Nanobody variants against an EXPERA domain-containing protein

Target, an EXPERA domain-containing protein: MGKPYTHTPNSLFTLWLSVSLPLVLWDFSYVMLRPHSMPGGKYHLPWKPYALYCEIDLVYGFQHYYDGNGFNPAQSAMNFVETMGYFYYLWLVRGGTGEAGLLGVKKVVGKTAGKAVMVGLVACTATFWKTVIYWLIEILGGYKNIGHNDFNTIFWFWIMTNGPWLVLPLYGIYKFGSEIVEGLSGSEEVNGGKVE

Starting nanobody binder, numbered sequentially along the chain: EVQLVESGGGVVQPGRSLRLSCAASGFDDDDSYGHWVRQAPGKGLEWIGNIDDEDDPLYNPSLKSLVTISRDDSTNTLYLQMNSLRAEDTAIYYCARFEPHFDSPGREGNPSWGKGTLVTVSS

Predicted structure:
């Protein structure tokens, strides 16, 4: 009797999802409702903090909008797909057994556990590299969108706000990836019971 | 009917100042906010700034030391003050007001545009 593969949702990563997913949907909605969501627009109130952020990161500003620049909408589209992946992960792990954690996540076993870990890895990988491209375009483009700010503004309003979308997905890649490697390395235990 | 009429353009010497005006009429909705946009010859549109219903302006960072946007609610007029004009400021200057657009998710509303006023900075 082999024991089925078990996935226990990581608590730090689940906490990250509980905070990041509402924020990403908020950001997604801003981009999709332009220009009405932008400063001076009829529906700006839910995105009032973006009045300041448009001045800091010109990717969110009117110049990019008037240019028809596709970068922000493309990042937003990827954010939506990533969010659907994370919701699917949460849906899979909410269908488990035992004590529920944050967001109702539970242990899952067998095929569902394998699906959950694969979905998590794929979503985290997408988020990480999408965000790397966001940083690389700015750095390699000569800081055209943020370079007008002093360093303190860039640190608190750009680095600290975007940094978690590098760090936490990378943590997720490590945790989900380690589970996959460990599960594959343990296939002999699953297929064969030891002497008893 | 909605009308936006820009005025105050013309030929001006480098280093001088110019104030543009945009008179609006025919609007039923005070939610329309004023924007200034310019287009230099052979270039794309460049957003200059806007002003909200609390008279709080927002500027393109590359231009904010050169321009001031204001409005007069009693005359429904939007102003653009430009200082220390340079040859690269030669452009057609437009005012624009956004109106709601409800027919597609994610489709941006088209602003109402004025006809533009030409500013030529030349000695």
């Amino acid at each position: 009797m082999g024991k089925p593969y078990t996935h226990t949702p990581n608590s730090l990563f689940t906490l990250w999802l509980s905070v990041s997913l509402p924020l990403v949907l908020w950001d997604f909605s801003y981009v999709m409702l332009r220009p009405h969501s932008m400063p001076g627009g009829k529906y700006h109130l839910p995105w009032k903090p973006y009045a300041l952020y448009c001045e800091i990161d010109l990717v969110y500003g009117f110049q990019h909008y008037y240019d028809g620049n596709g970068f922000n909408p493309a990042q937003s589209a990827m954010n939506f797909v990533e969010t659907m992946g994370y919701f699917y992960y949460l849906w899979l792990v909410r269908g488990g057994t035992g004590e529920a954690g944050l967001l109702g996540v539970k242990k899952v076993v067998g095929k569902t556990a394998g699906k959950a870990v694969m979905v998590g890895l794929v979503a985290c990988t997408a988020t990480f590299w999408k965000t790397v491209i966001y940083w690389l375009i700015e750095i390699l483009g000569g800081y055209k969108n943020i370079g007008h700010n002093d360093f303190n503004t860039i640190f608190w309003f750009w680095i600290m706000t975007n940094g978690p979308w590098l760090v936490l997905p990378l943590y997720g890649i490590y945790k989900f990836g380690s589970e996959i490697v460990e599960g594959l390395s343990g296939s002999e235990e699953v297929n064969g019971g030891k002497v008893e | 009917e909605v009308q936006l009429v820009e005025s105050g353009g013309g030929v001006v010497q480098p280093g001088r100042s110019l104030r543009l005006s945009c008179a609006a009429s025919g609007f039923d909705d005070d939610d329309s906010y004023g924007h200034w946009v310019r287009q230099a010859p052979g270039k794309g549109l460049e957003w200059i700034g806007n002003i909200d219903d609390e008279d709080d302006p927002l500027y393109n960072p590359s231009l904010k030391s050169l321009v001031t946007i204001s409005r007069d609610d009693s005359t429904n007029t939007l102003y653009l003050q430009m200082n220390s004009l340079r040859a690269e400021d030669t452009a057609i200057y437009y005012c624009a007001r956004f109106e709601p657009h409800f027919d597609s998710p994610g489709r941006e509303g088209n602003p109402s545009w004025g006809k533009g006023t030409l500013v030529t900075v030349s000695s």

Every structure described, and every gain, loss or tie in binding, is computed rather than measured.

1. Where the binder has leucine in place of Pro100 and alanine in place of Gly106, its predicted affinity is about preserved. Within CDR3, position 100 trades the target's Lys42 for His36 and Tyr43, position 106 stays marginal, and Glu108 loses contact with target Tyr65. These changes may roughly cancel. The starting design remains the reference, the best design so far, on which each variant is built.

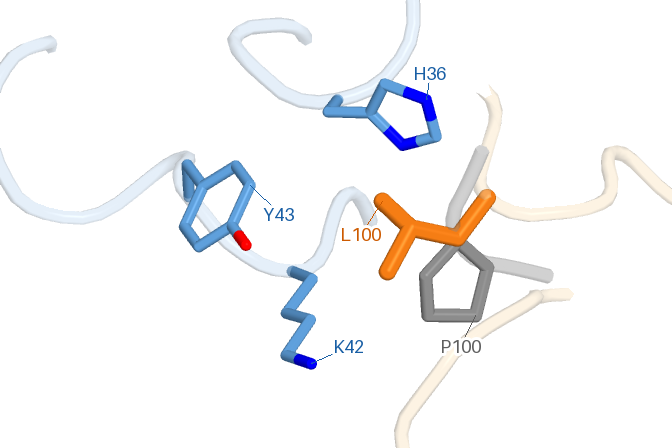
Leucine in place of Pro100 near target His36, Lys42 and Tyr43, with the old side chain gray, the new one orange and target residues blue. Throughout, dashed lines are the polar contacts of just the one model drawn; the text goes by what most predictions agree on, which may be fewer bonds.

2. I'd call valine in place of Phe98, with aspartate in place of Pro100, a predicted loser for binding. In the reference, Phe98 rests against the target's Pro35, Phe62, Tyr65 and Tyr66. The variant cannot be placed reliably, so lost aromatic packing is only a plausible explanation.

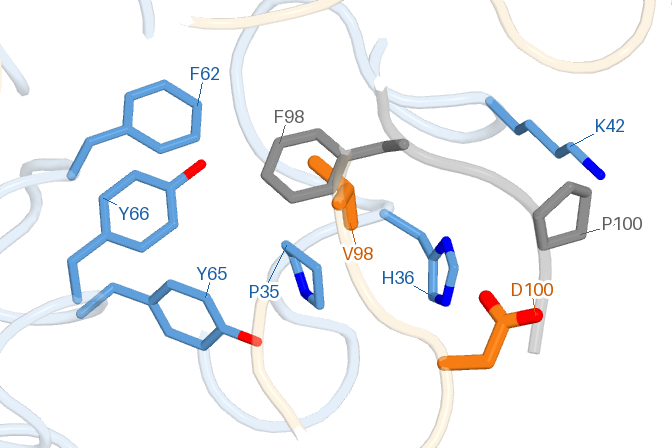
Valine in place of Phe98 and aspartate in place of Pro100, with target Pro35, Lys42, Tyr65 and Tyr66.

3. With arginine in place of Tyr33 and alanine in place of Phe98, modelled binding deteriorates. Two binder rings go at once, one from the target's Gly40 and Gly41 and one from its aromatic patch. Either loss could matter, and the new arrangement is uncertain.

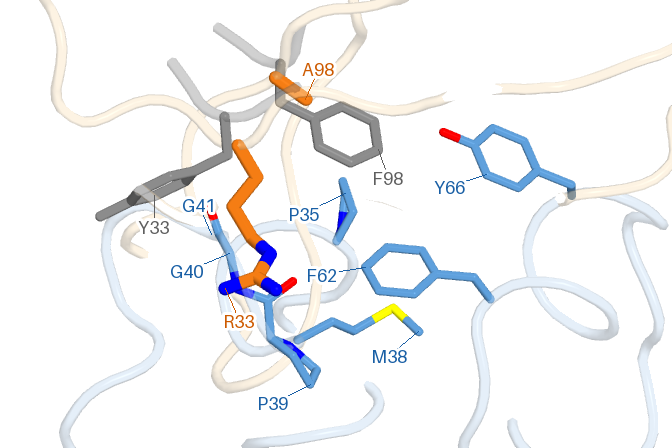
Arginine in place of Tyr33 and alanine in place of Phe98, overlaid on the reference pose near target Pro35, Gly40, Gly41 and Tyr66.

4. Against the reference, tyrosine in place of Asp29 with tryptophan in place of Phe102 is predicted to lose on binding. The binder's Asp29 has no lasting partner, while its Phe102 lies against target Tyr43. A larger ring may fit poorly there, but no dependable structure confirms it.

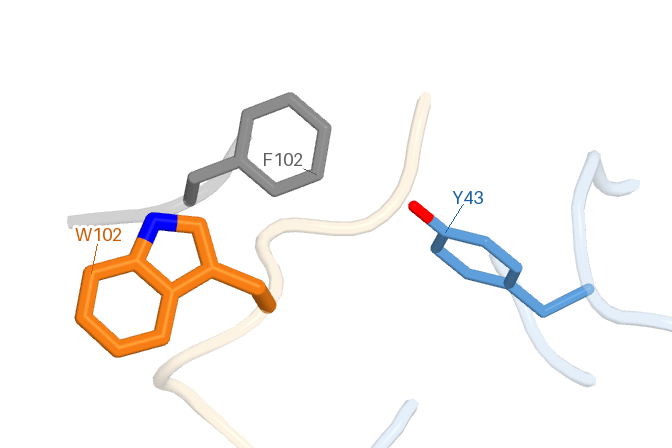
Tryptophan in place of Phe102, overlaid on the reference pose beside target Tyr43.

5. Where methionine stands in place of His35 and phenylalanine in place of Asn50, computed affinity slips. In the reference, His35 meets target Phe62, and Asn50 hydrogen-bonds to the backbone of target Pro39. A phenylalanine side chain cannot make that bond, which may contribute, although the variant's own contacts are unresolved.

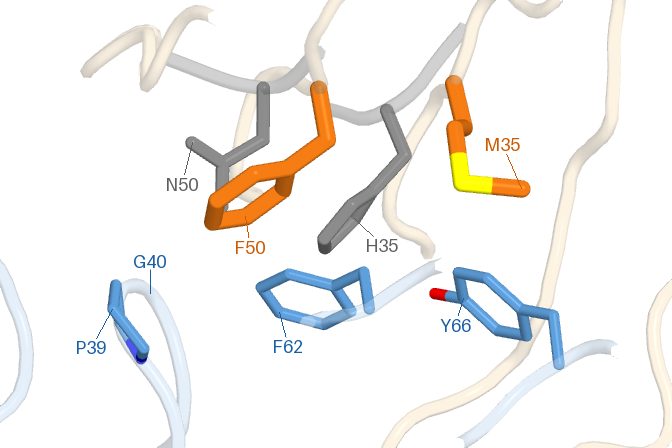
Methionine in place of His35 and phenylalanine in place of Asn50, with target Pro39 and Phe62.

6. I'd call alanine in place of Phe102, with aspartate in place of Glu108, a loser for predicted binding. Alanine removes the ring that meets target Tyr43, and the shorter acid may struggle to keep Glu108's salt bridge to target Arg34. Both explanations rest on the reference, since the variant's position is unclear.

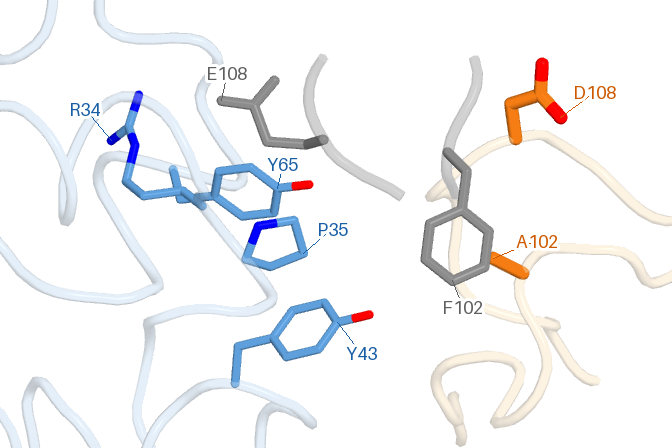
Alanine in place of Phe102 and aspartate in place of Glu108, overlaid on the reference pose near target Arg34, Tyr43 and Tyr65.

7. With glutamate in place of Ser32 and proline in place of Arg107, predicted binding improves. The CDR1 serine has no steady partner, whereas Glu32 hydrogen-bonds to the target's His36 and Lys42 backbone and lies against both residues and Gly41. Pro107 gives up only glancing contacts. Glutamate's longer reach is the likelier cause, though neither mutation is tested alone. Both carry forward into the new reference.

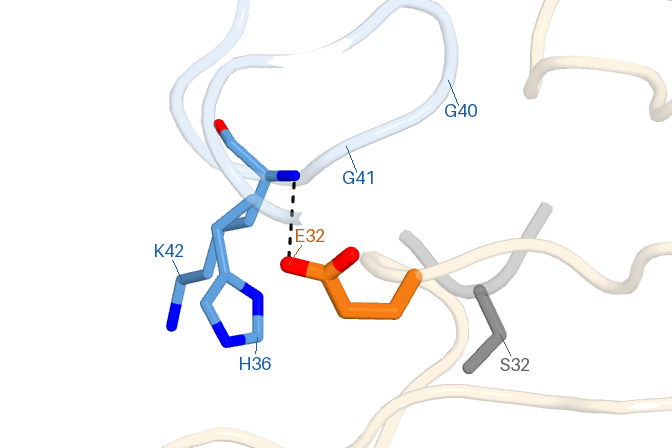
Glutamate in place of Ser32, with target His36, Gly41 and Lys42.

8. Against this reference, arginine in place of the binder's Leu58 with leucine in place of Pro100 is expected to lose on binding. That CDR2 leucine sits against the target's Pro39, Glu55 and Phe62. Leu100 is tolerated in variant 1, so suspicion falls on putting a charge at a partly nonpolar site, but there is no trustworthy model to check.

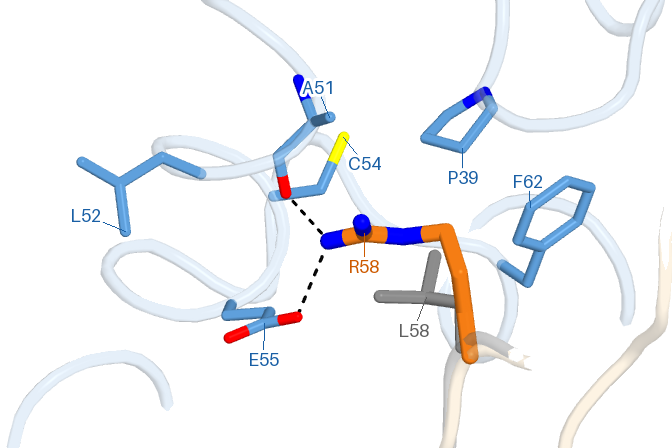
Arginine in place of binder Leu58, with target Pro39, Glu55 and Phe62.

9. Where the binder takes tyrosine in place of Gly109 and methionine in place of Asn110, predicted affinity falls. The backbone of Gly109 hydrogen-bonds to target Tyr65, while Asn110 makes no regular contact. Replacing glycine could distort the loop that presents this bond, though the variant's geometry is in doubt.

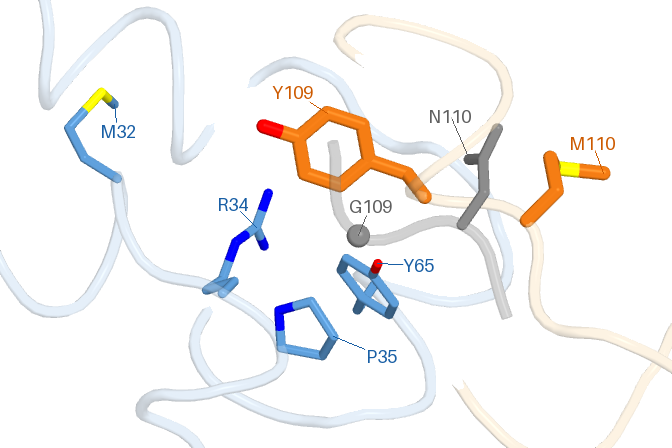
Tyrosine in place of Gly109 and methionine in place of Asn110, with target Arg34, Pro35 and Tyr65.

10. I'd call aspartate in place of Glu54, with tryptophan in place of Glu108, a predicted winner for binding. In the current reference, Glu108 no longer holds its salt bridge, so little is sacrificed when Trp108 settles against the target's Met32 and Pro73. Binder Asp30 also gains a salt bridge to target Lys42, while position 54 remains without a stable partner. New hydrophobic packing probably helps, and the pair together becomes the reference.

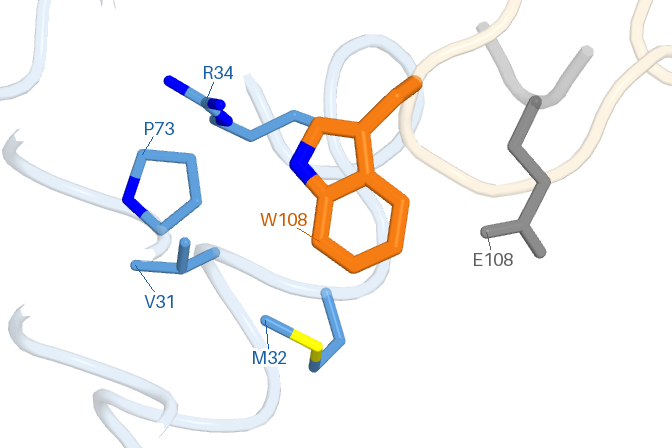
Tryptophan in place of Glu108, with target Met32, Arg34 and Pro73.

11. With leucine in place of Glu32 and isoleucine in place of Gly109, computed binding deteriorates sharply. Leucine cannot reproduce glutamate's hydrogen bonds to target His36 and Lys42, and branched isoleucine may disturb the backbone bond to target Tyr65. No reliable complex emerges to separate these possibilities.

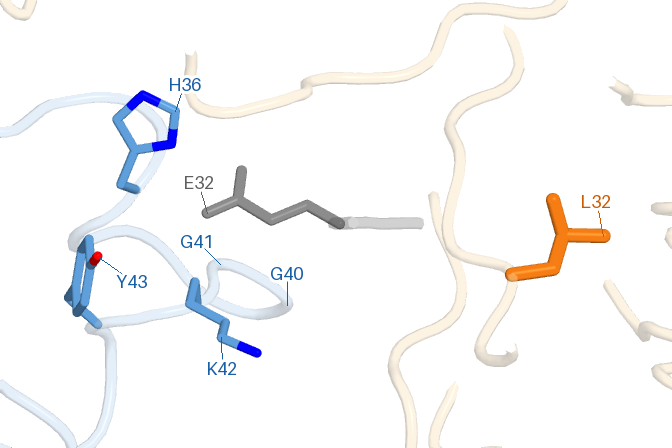
Leucine in place of Glu32, overlaid on the reference pose near target His36, Gly41 and Lys42.

12. Against the reference, serine in place of Asp52 with leucine in place of Phe98 is predicted to lose heavily. Position 52 only grazes target Gly40 either way. Leu98 keeps the target's Pro35 and Tyr66 but loses Tyr65. Binder Asp30 loses its salt bridge and Glu32 its hold on target His36, and a new bridge from binder Lys64 to target Glu55 apparently cannot compensate.

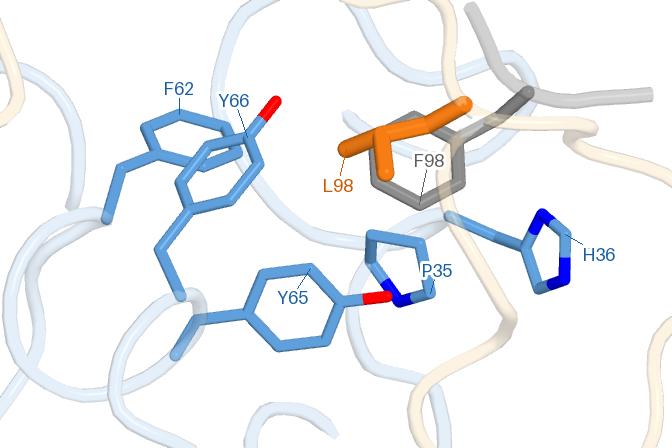
Leucine in place of Phe98, with target Pro35, His36, Tyr65 and Tyr66.

13. Where valine stands in place of Phe98 and aspartate in place of Trp108, modelled affinity slips. Val98 reaches target Pro35 but neither tyrosine, and Asp108 finds no lasting partner. Target Lys42 also loses its salt bridge to binder Asp30 and its packing with Pro100. Both smaller side chains seem to leave useful surface uncovered.

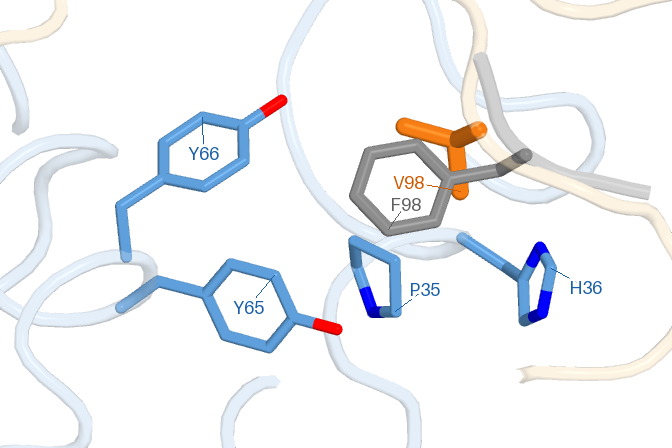
Valine in place of Phe98, with target Pro35, Tyr65 and Tyr66.

14. I'd call threonine in place of Gly106, with histidine in place of Pro107, a large predicted winner. Neither new residue steadily touches the target, so their own contacts do not explain it. However, binder Trp108 gains packing against target Leu33 and a hydrogen bond to the Arg34 backbone, and binder Lys64 forms a salt bridge with target Glu55. The pair may reshape CDR3 to seat the tryptophan better. Both mutations join the reference.

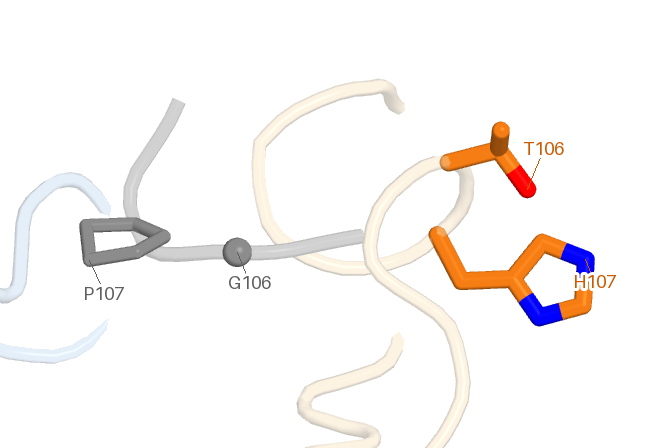
Threonine in place of Gly106 and histidine in place of Pro107, with the earlier binder overlaid on the new pose and no target residue near enough to draw.

15. With tryptophan in place of Glu32 and methionine in place of His35, predicted binding deteriorates greatly. The mutations replace the glutamate bonded to target His36 and Lys42 and the ring that meets target Phe62. Tryptophan may be too bulky beside that target loop, but the variant's placement is too uncertain to tell.

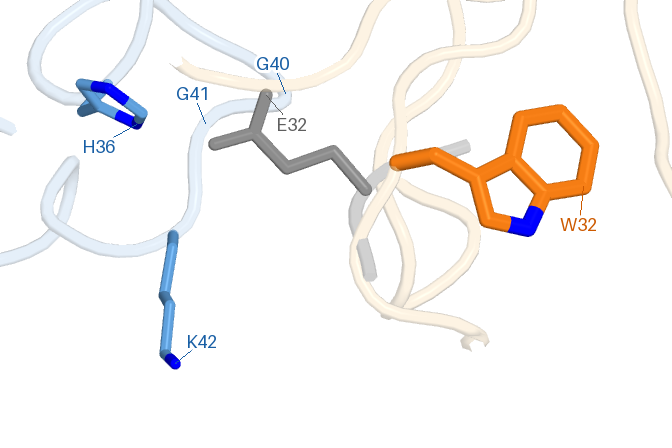
Tryptophan in place of Glu32, with target His36, Gly41 and Lys42.

16. Against the reference, isoleucine in place of Asn50 with tyrosine in place of Phe98 is expected to lose by a wide margin. Ile50 exchanges the hydrogen bond to the target's Pro39 backbone for contact with Phe62. Binder Tyr98 and His35 both hydrogen-bond to target Tyr66, but Glu32 no longer nestles against the target's His36, Gly41 and Lys42. A looser hold on this loop may outweigh the new bonds.

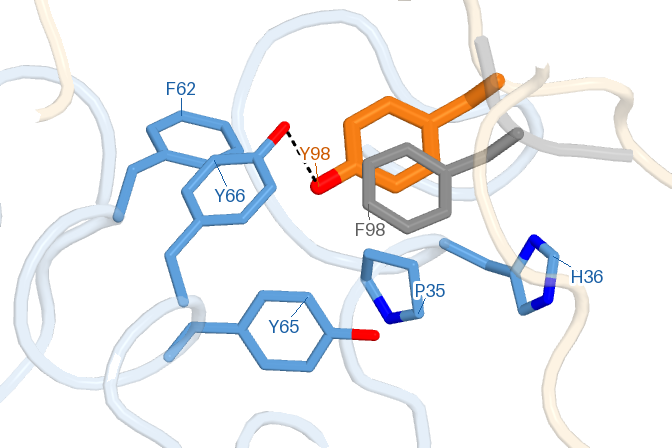
Tyrosine in place of Phe98, with target Pro35, Phe62, Tyr65 and Tyr66.

17. Where the binder has tyrosine in place of Phe98 and aspartate in place of Glu99, computed affinity drops steeply. Tyr98 again bonds to target Tyr66 and loses His36, while binder Trp108 loses its bond to the target's Arg34 backbone. Position 99 stays peripheral. The added hydroxyl, shared with variant 16, is the natural suspect, although it is never tested alone.

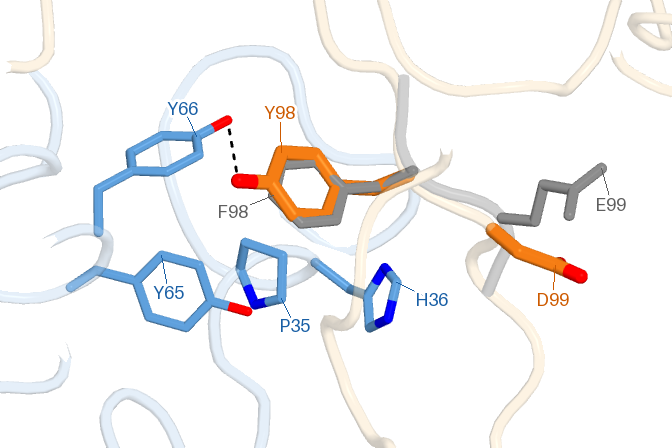
Tyrosine in place of Phe98 and aspartate in place of Glu99, with target Pro35, His36, Tyr65 and Tyr66.

The best design overall is variant 14, which differs from the start by Glu32, Asp54, Thr106, His107 and Trp108. It is predicted to bind far better than the start, with a confidently modelled interface.

Final sequence: EVQLVESGGGVVQPGRSLRLSCAASGFDDDDEYGHWVRQAPGKGLEWIGNIDDDDDPLYNPSLKSLVTISRDDSTNTLYLQMNSLRAEDTAIYYCARFEPHFDSPTHWGNPSWGKGTLVTVSS

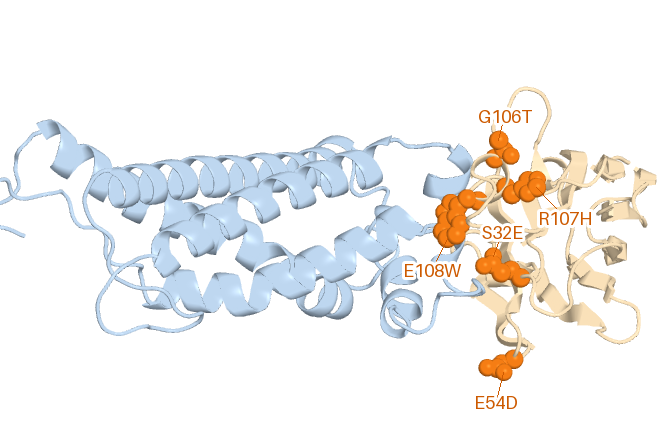
The whole final complex, with the target pale blue, the binder pale orange and side chains that differ from the start as orange spheres.

The predictions favor a binder that meets the target's Phe62, Tyr65 and Tyr66 with aromatic and nonpolar side chains. Binder Phe98 is central, supported by His35, Val37, Trp47, Leu58 and Trp113. Backbone hydrogen bonds run from binder Leu45 and Trp47 to target Gln63, and from Gly109 to target Tyr65. The target's stretch from His36 to Lys42 appears to want polar partners: glutamate at binder position 32, asparagine at 50 and aspartate at 30. Tryptophan is favored at 108, beside target Leu33 and Arg34, with Thr106 and His107 perhaps helping to position it, and binder Lys64 complements target Glu55.

The predictions argue against smaller side chains or tyrosine at binder position 98, hydrophobic replacements at 32, 35 or 50, arginine at 58 and bulk at 109. Each of these cautions comes from paired mutations, so the case is strongest at position 98, where every replacement accompanies weaker predicted binding whatever its partner.